Student: The target is a WXG100 family type VII secretion target from Lachnospiraceae: MLEKITDYEYAQIESAINGILGIRNNISQYILDSLFQSAESFNKNWKGEAETLFVGKLELLYNAISDTNTAAYNMAMSMSEQASEIYKKQNEK
The starting minibinder is: MSLKELVEEFREYVEEFVDDVDEELSKGDTSKEKIEELIEEIAKKVEKFKEKLEEVKEELEEI

Predicted structure:
């Protein structure tokens, strides 16, 4: 079923997308920095093979979160583009 | 599912993901055991988020 988007619904969609982008920014500013600082603190206080494997796990998690952050951004952009196309077409006269 | 509903569902899921990760990080402890538990819990949340992204992508393509 093709959906029509009212002016109010379009504004709600844009608001939600802006919310996603703002939340995504928190991931890159706070979460990734916190993980890196935790790994650095642990590395300074402990040494050995177990520490090396543990820090490796932290780095893998850091990269996975970073990739997830990028994917959320791309999804938000795709949703915005699709909403704009639907809204534009239904308002052509 | 309408585009509006899908966008709002995804926003809520992203918000829940960040809140859950922030909660784990706020437990704050430098012990090896606690940091290892933190990594495991956050890794679980990341995997669930990746699964949700695929679901949302499929739903978006159907719209």
């Amino acid at each position: 079923m093709l959906e029509k988007i009212t002016d109010y619904e379009y504004a709600q969609i844009e608001s939600a997308i802006n919310g996603i982008l703002g939340i995504r920014n928190n991931i890159s500013q706070y979460i990734l920095d916190s993980l890196f600082q935790s790994a650095e603190s642990f590395n300074k206080n402990w040494k050995g093979e177990a520490e090396t494997l543990f820090v490796g796990k932290l780095e893998l998690l850091y990269n996975a979160i970073s990739d997830t952050n990028t994917a959320a951004y791309n999804m938000a952009m795709s949703m915005s583009e699709q909403a704009s196309e639907i809204y534009k077409k239904q308002n052509e006269k | 599912m309408s585009l509006k509903e899908l966008v709002e569902e995804f926003r809520e899921y992203v918000e829940e993901f960040v809140d859950d990760v922030d909660e784990e990080l706020s437990k704050g402890d430098t012990s090896k055991e606690k940091i290892e538990e933190l990594i495991e819990e956050i890794a679980k949340k990341v995997e669930k988020f990746k699964e949700k992204l695929e679901e949302v992508k499929e739903e978006l393509e159907e719209i």
How does it sit?

Tutor: Its two helices lie along a mostly hydrophobic, helical surface. In the first, Leu3, Val7 and Phe10 cover the area around target Met79 and Ala83, while Val14 through Leu25 follow target Ile23, Ile27 and Ile31. The second runs from target Phe54 to Gln82. All structures and effects here are computed predictions, not measurements. Each trial alters the template, the best binder so far.

Student: The first trial is Ser2Lys+Arg11Phe+Ile39Ser. Binder Ser2 grazes target Glu3, Arg11 lies against target Ala16 and Ile20, and Ile39 against target Phe54 and Leu58. Any predicted binding penalty?

Tutor: Yes, a large one, and no reliable pose emerges. Serine may be too small and polar for that hydrophobic patch, but no substitution is isolated.

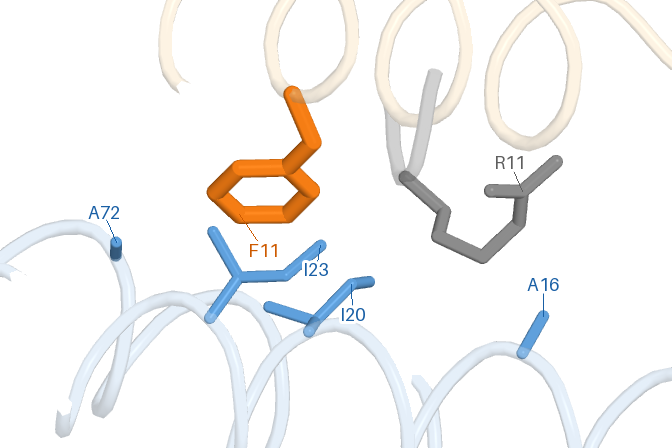
Arg11Phe overlaid on the template's pose, with the old side chain gray, the new one orange, and target Ala16, Ile20 and Ile23 blue. Throughout, dashed lines are the polar contacts of just the one model drawn; the description keeps to bonds found in a majority of the models.

Student: Binder Glu8 skims target Ala16, and loop residue Lys32 rests on target Phe42. How would you classify the effect of Glu8Asp+Lys32Thr on binding?

Tutor: Decreased, in the prediction. The placement is too uncertain to read contacts, though aspartate's poor fit in helices could contribute.

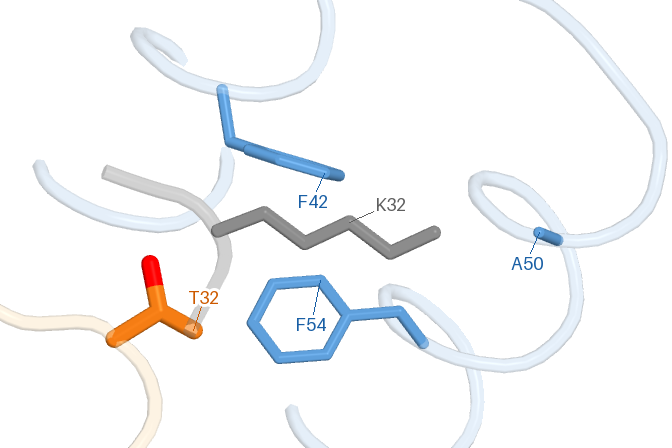
Lys32Thr overlaid on the template's pose, near target Phe42, Ala50 and Phe54.

Student: Like Lys32, binder Ile35 in the second helix meets target Phe42, and it also touches target Phe54. Does Lys32Gly+Ile35Lys weaken binding?

Tutor: No, it is predicted to strengthen it, and both enter the template. Gly32 has no stable contact, while Lys35 lies against target Phe54. Glycine may ease the turn, and lysine offers a hydrocarbon stem with a water-friendly tip; either could matter.

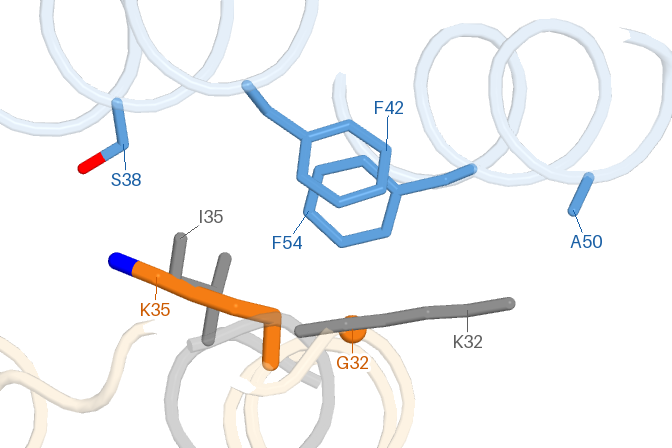
Lys32Gly+Ile35Lys with target Ser38, Phe42 and Phe54.

Student: Binder Leu3 sits against target Gln82 and Ala83, and Glu36 starts out beside target Phe54. Does Leu3Lys+Glu36Trp make this a weaker binder?

Tutor: Yes, it is predicted to be much weaker, with no dependable pose. A charge in leucine's place or tryptophan's bulk might be responsible.

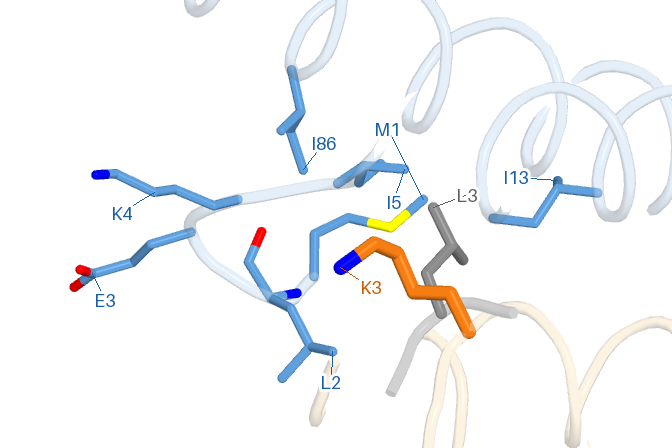
Leu3Lys with target Glu3, Ile5, Ile13 and Ile86.

Student: Val18, in the binder's first helix, touches target Ile23 and Ile27. Any binding penalty from Val18Arg?

Tutor: None; it's a predicted bonus, and it joins the template. Arg18 keeps both contacts, reaches target Ile31 and hydrogen bonds to target Asn26. Its long stem apparently covers the isoleucines while its tip finds a polar partner.

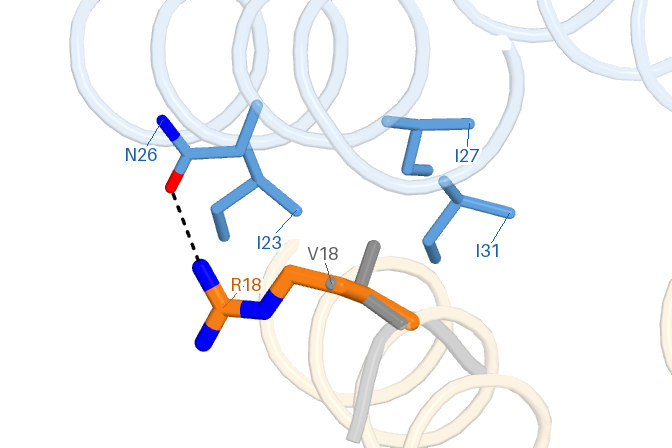
Val18Arg with target Ile23, Asn26, Ile27 and Ile31.

Student: Binder Glu15 leans on target Ile23, and Glu8 still skims target Ala16. Is binding increased, decreased or unchanged by Glu8Lys+Glu15Asp?

Tutor: Decreased, as modelled. Lys8 finds no lasting partner, and Asp15 hardly reaches target Ile23. Binder Lys4 trades its hydrogen bond with target Gln12 for a salt bridge to target Glu9. Either the shorter reach or that rearrangement may be costly.

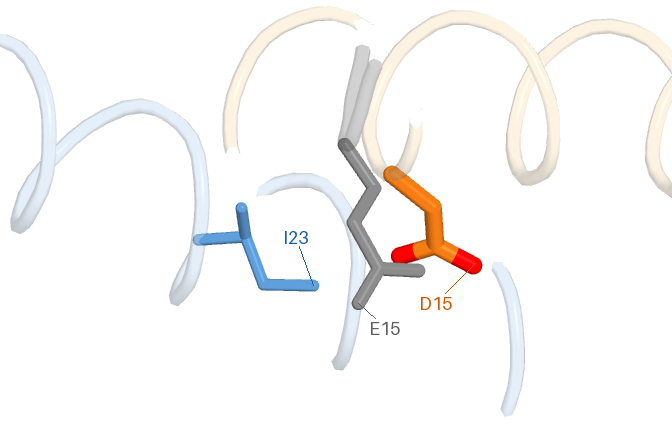
Glu15Asp beside target Ile23.

Student: Binder Leu6 touches target Met79, and Phe10 nestles among target Ile20, Ala72, Met75 and Met79. Does Leu6Val+Phe10Ser weaken binding?

Tutor: Yes, it is expected to. Val6 only brushes target Met79, which is also Ser10's sole remaining partner. Removing the ring probably leaves a hydrophobic hollow unfilled, though valine may share the blame.

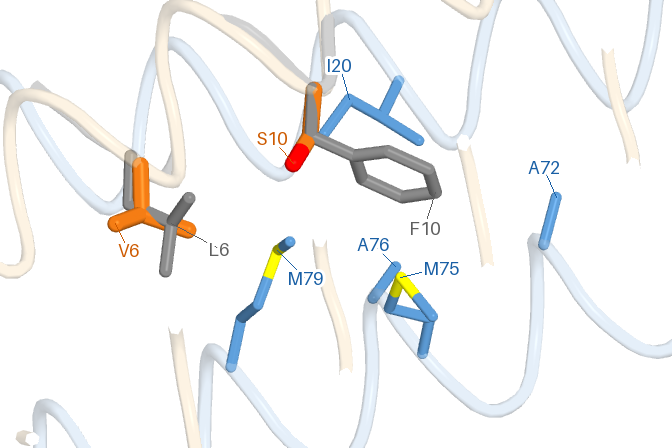
Leu6Val+Phe10Ser with target Ile20, Ala72, Met75 and Met79.

Student: Back at binder Glu15, which rests on target Ile23, does Glu15Phe make a weaker binder?

Tutor: No, predicted binding is about the same, so the template keeps Glu15. Phenylalanine also rests on target Ile23, suggesting that a ring adds little to what glutamate's stem provides.

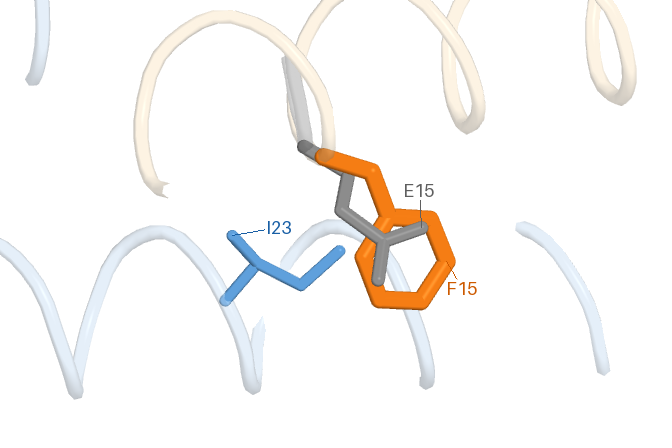
Glu15Phe beside target Ile23.

Student: Binder Leu3 now touches target Ile13, Gln82 and Ala83, with a backbone hydrogen bond to target Glu3. Ile39 meets target Phe54, Lys57, Leu58 and Leu61, while terminal Ile63 grazes target Met1, Glu3, Gln82 and Ile86. Any penalty from Leu3Phe+Ile39Val+Ile63Glu?

Tutor: Yes, a predicted penalty. Phe3 adds target Met79, Val39 keeps only target Phe54 and Leu58, and Glu63 just skims target Leu2. Binder Leu6 loses target Met79, so the ring may displace its neighbors, but the contacts single out no cause.

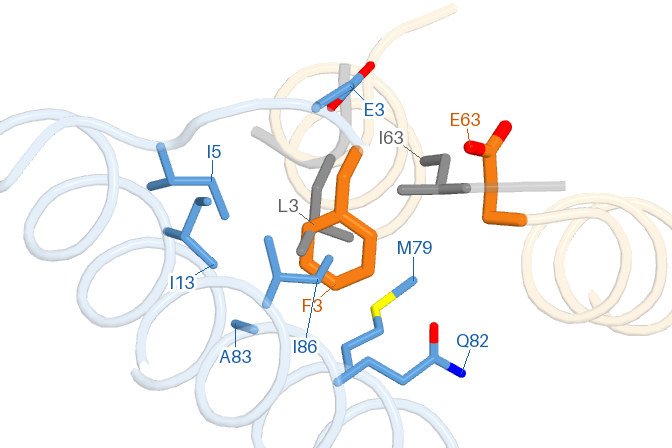
Leu3Phe+Ile63Glu with target Glu3, Ile13, Met79, Gln82 and Ile86.

Student: Leu3Pro+Lys35Ile replaces that same leucine and binder Lys35, now against target Phe42 and Phe54. How would you classify its effect on binding?

Tutor: Greatly decreased, by prediction, with no trustworthy placement. Proline lacks the backbone hydrogen that might bond to target Glu3, but Lys35Ile also undoes part of an earlier gain.

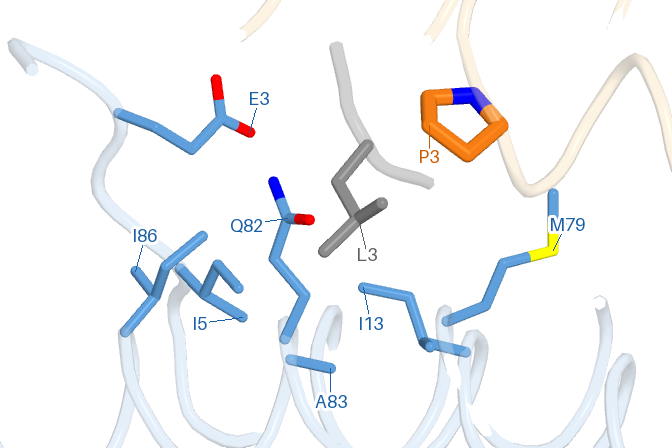
Leu3Pro overlaid on the template's pose, near target Glu3, Ile13, Gln82 and Ala83.

Student: Leu3Tyr+Arg18His changes that leucine again, plus the arginine spanning target Ile23, Asn26, Ile27 and Ile31. Does it weaken binding?

Tutor: Yes, in the prediction it does. Tyr3 hydrogen bonds to target Gln82 and the backbone of target Met79, but loses target Glu3 and Ile13. His18 keeps the bond to target Asn26 but misses target Ile31. The new bonds seemingly fail to repay the losses.

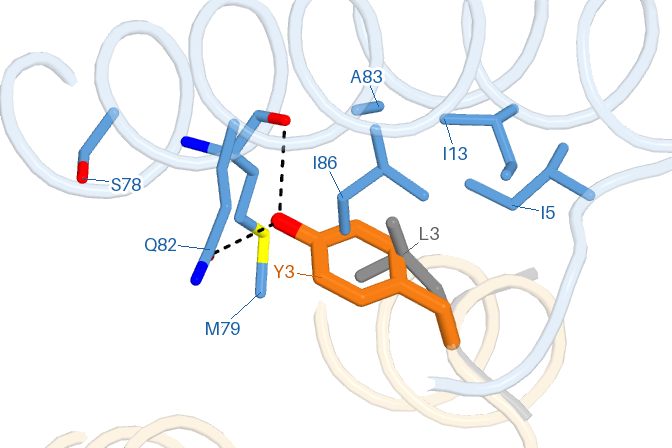
Leu3Tyr with target Ile13, Met79, Gln82, Ala83 and Ile86.

Student: Binder Ile63 has only glancing contacts, including target Glu3 and Gln82. Does Ile63His make this a weaker binder?

Tutor: No, computed binding is essentially unchanged, and Ile63 stays. Histidine brushes those two residues as well, so this end probably contributes little.

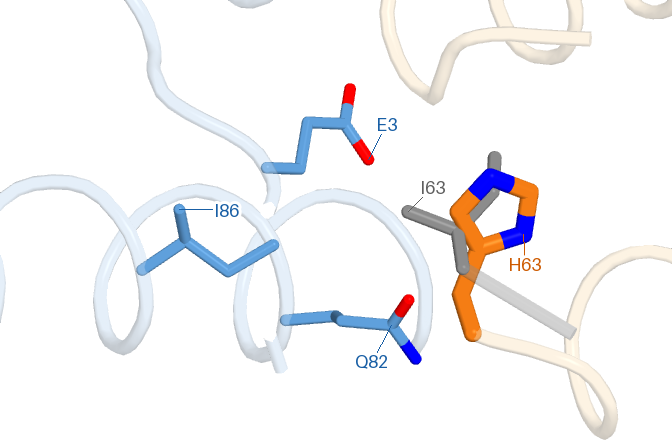
Ile63His with target Glu3, Gln82 and Ile86.

Student: Binder Phe17 touches target Ile27 and Thr68. Leu60, late in the second helix, meets target Ser78, Met79 and Gln82. Any binding penalty from Phe17Trp+Leu60Trp?

Tutor: Yes, a large predicted one. Trp17 keeps its partners, while Trp60 exchanges target Ser78 for Met75. Binder Leu3 loses target Ile13 and Ala83, and binder Lys4 loses its bond to target Gln12. The added bulk may pry that end loose.

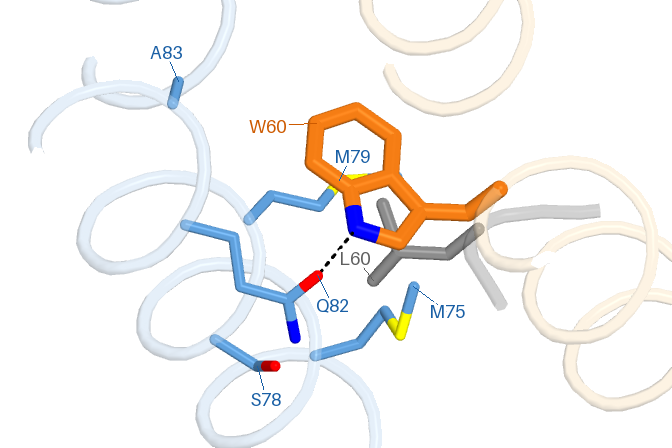
Leu60Trp with target Met75, Ser78, Met79 and Gln82.

Student: Binder Ser2 grazes target Glu3, Leu25 covers target Ile31 and Leu35, and Val56 touches target Met75. Is binding increased, decreased or unchanged by Ser2Thr+Leu25Val+Val56Thr?

Tutor: Decreased, as computed. Both threonines keep the earlier contacts, but Val25 no longer reaches target Ile31. That shortening, or a hydroxyl beside the target's nonpolar Met75, could explain it.

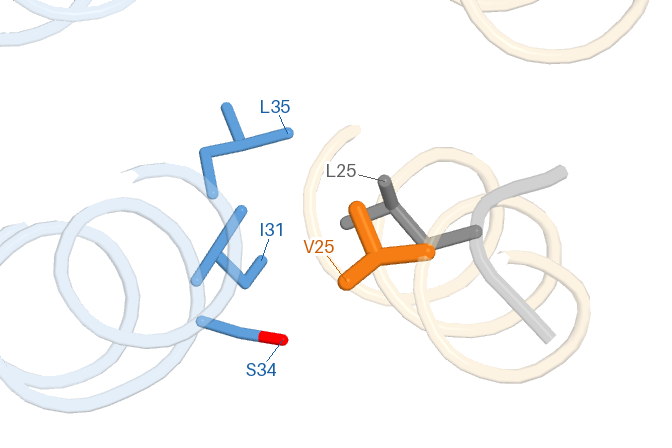
Leu25Val with target Ile31, Ser34 and Leu35.

Student: Binder Arg11 now touches target Ile20, Phe17 meets target Ile27 and Thr68, and Ile39 spans target Phe54 to Leu61. Does Arg11Tyr+Phe17Tyr+Ile39Val weaken binding?

Tutor: No, it strengthens predicted binding, and all three enter the template. Tyr11 spreads over target Ala16, Gly19, Ile20 and Ile23, where glycine plausibly leaves room for a ring. Tyr17 keeps its packing and hydrogen bonds to target Thr68. Val39 retains only target Phe54, so the tyrosines seem likelier contributors, though neither is tested alone.

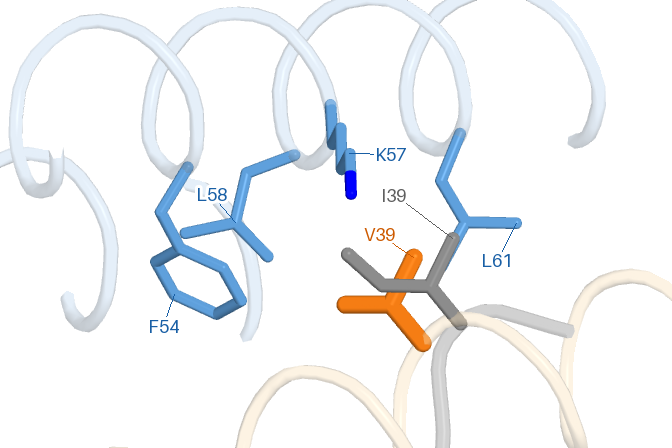
Ile39Val with target Phe54, Lys57, Leu58 and Leu61.

Student: Binder Asp22 lies against target Ile31, and Gly28, ending the first helix, has no consistent contact. Does Asp22Tyr+Gly28Leu make a weaker binder?

Tutor: No, a stronger one by prediction, and both are kept. Tyr22 covers target Tyr30 and Ile31, while Leu28 reaches target Phe42 and Leu58. Both plausibly bury more hydrophobic surface, although their shares are unknown.

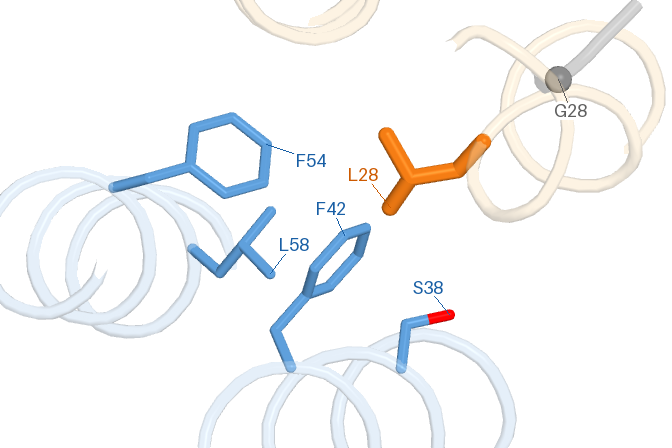
Gly28Leu with target Ser38, Phe42, Phe54 and Leu58.

Student: Which design is best overall?

Tutor: That one, carrying Arg11Tyr+Phe17Tyr+Val18Arg+Asp22Tyr+Gly28Leu+Lys32Gly+Ile35Lys+Ile39Val. It is predicted to bind far better than the start, with a confidently modelled interface.
Its sequence is: MSLKELVEEFYEYVEEYRDDVYEELSKLDTSGEKKEELVEEIAKKVEKFKEKLEEVKEELEEI

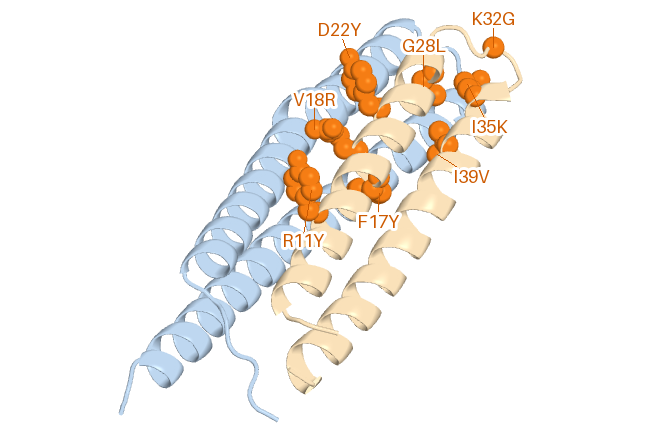
The final complex, with the target pale blue, the binder pale orange, and side chains that differ from the start as orange spheres.

Student: What does this target want from a binder?

Tutor: The predictions favor a long hydrophobic face. Binder Leu3, Val7, Phe10 and Leu60 gather around target Met79 and Ala83, while binder Ile42, Val46, Phe49 and Leu53 follow the target helix from Leu61 to Met75. The clearest single gain is binder Arg18, combining a long stem with a hydrogen bond to target Asn26.

In combination, they also favor binder tyrosines at 11, 17 and 22, leucine at 28 facing target Phe42, and glycine at 32 with lysine at 35. Binder position 15 tolerates phenylalanine, and 63 histidine.

They lean against shrinking binder Phe10 or Leu25, putting serine at 39, placing tryptophans at 17 and 60, or replacing Leu3 with lysine, proline or an aromatic residue. Each of those warnings comes from combined substitutions, so the blame on any one remains an inference.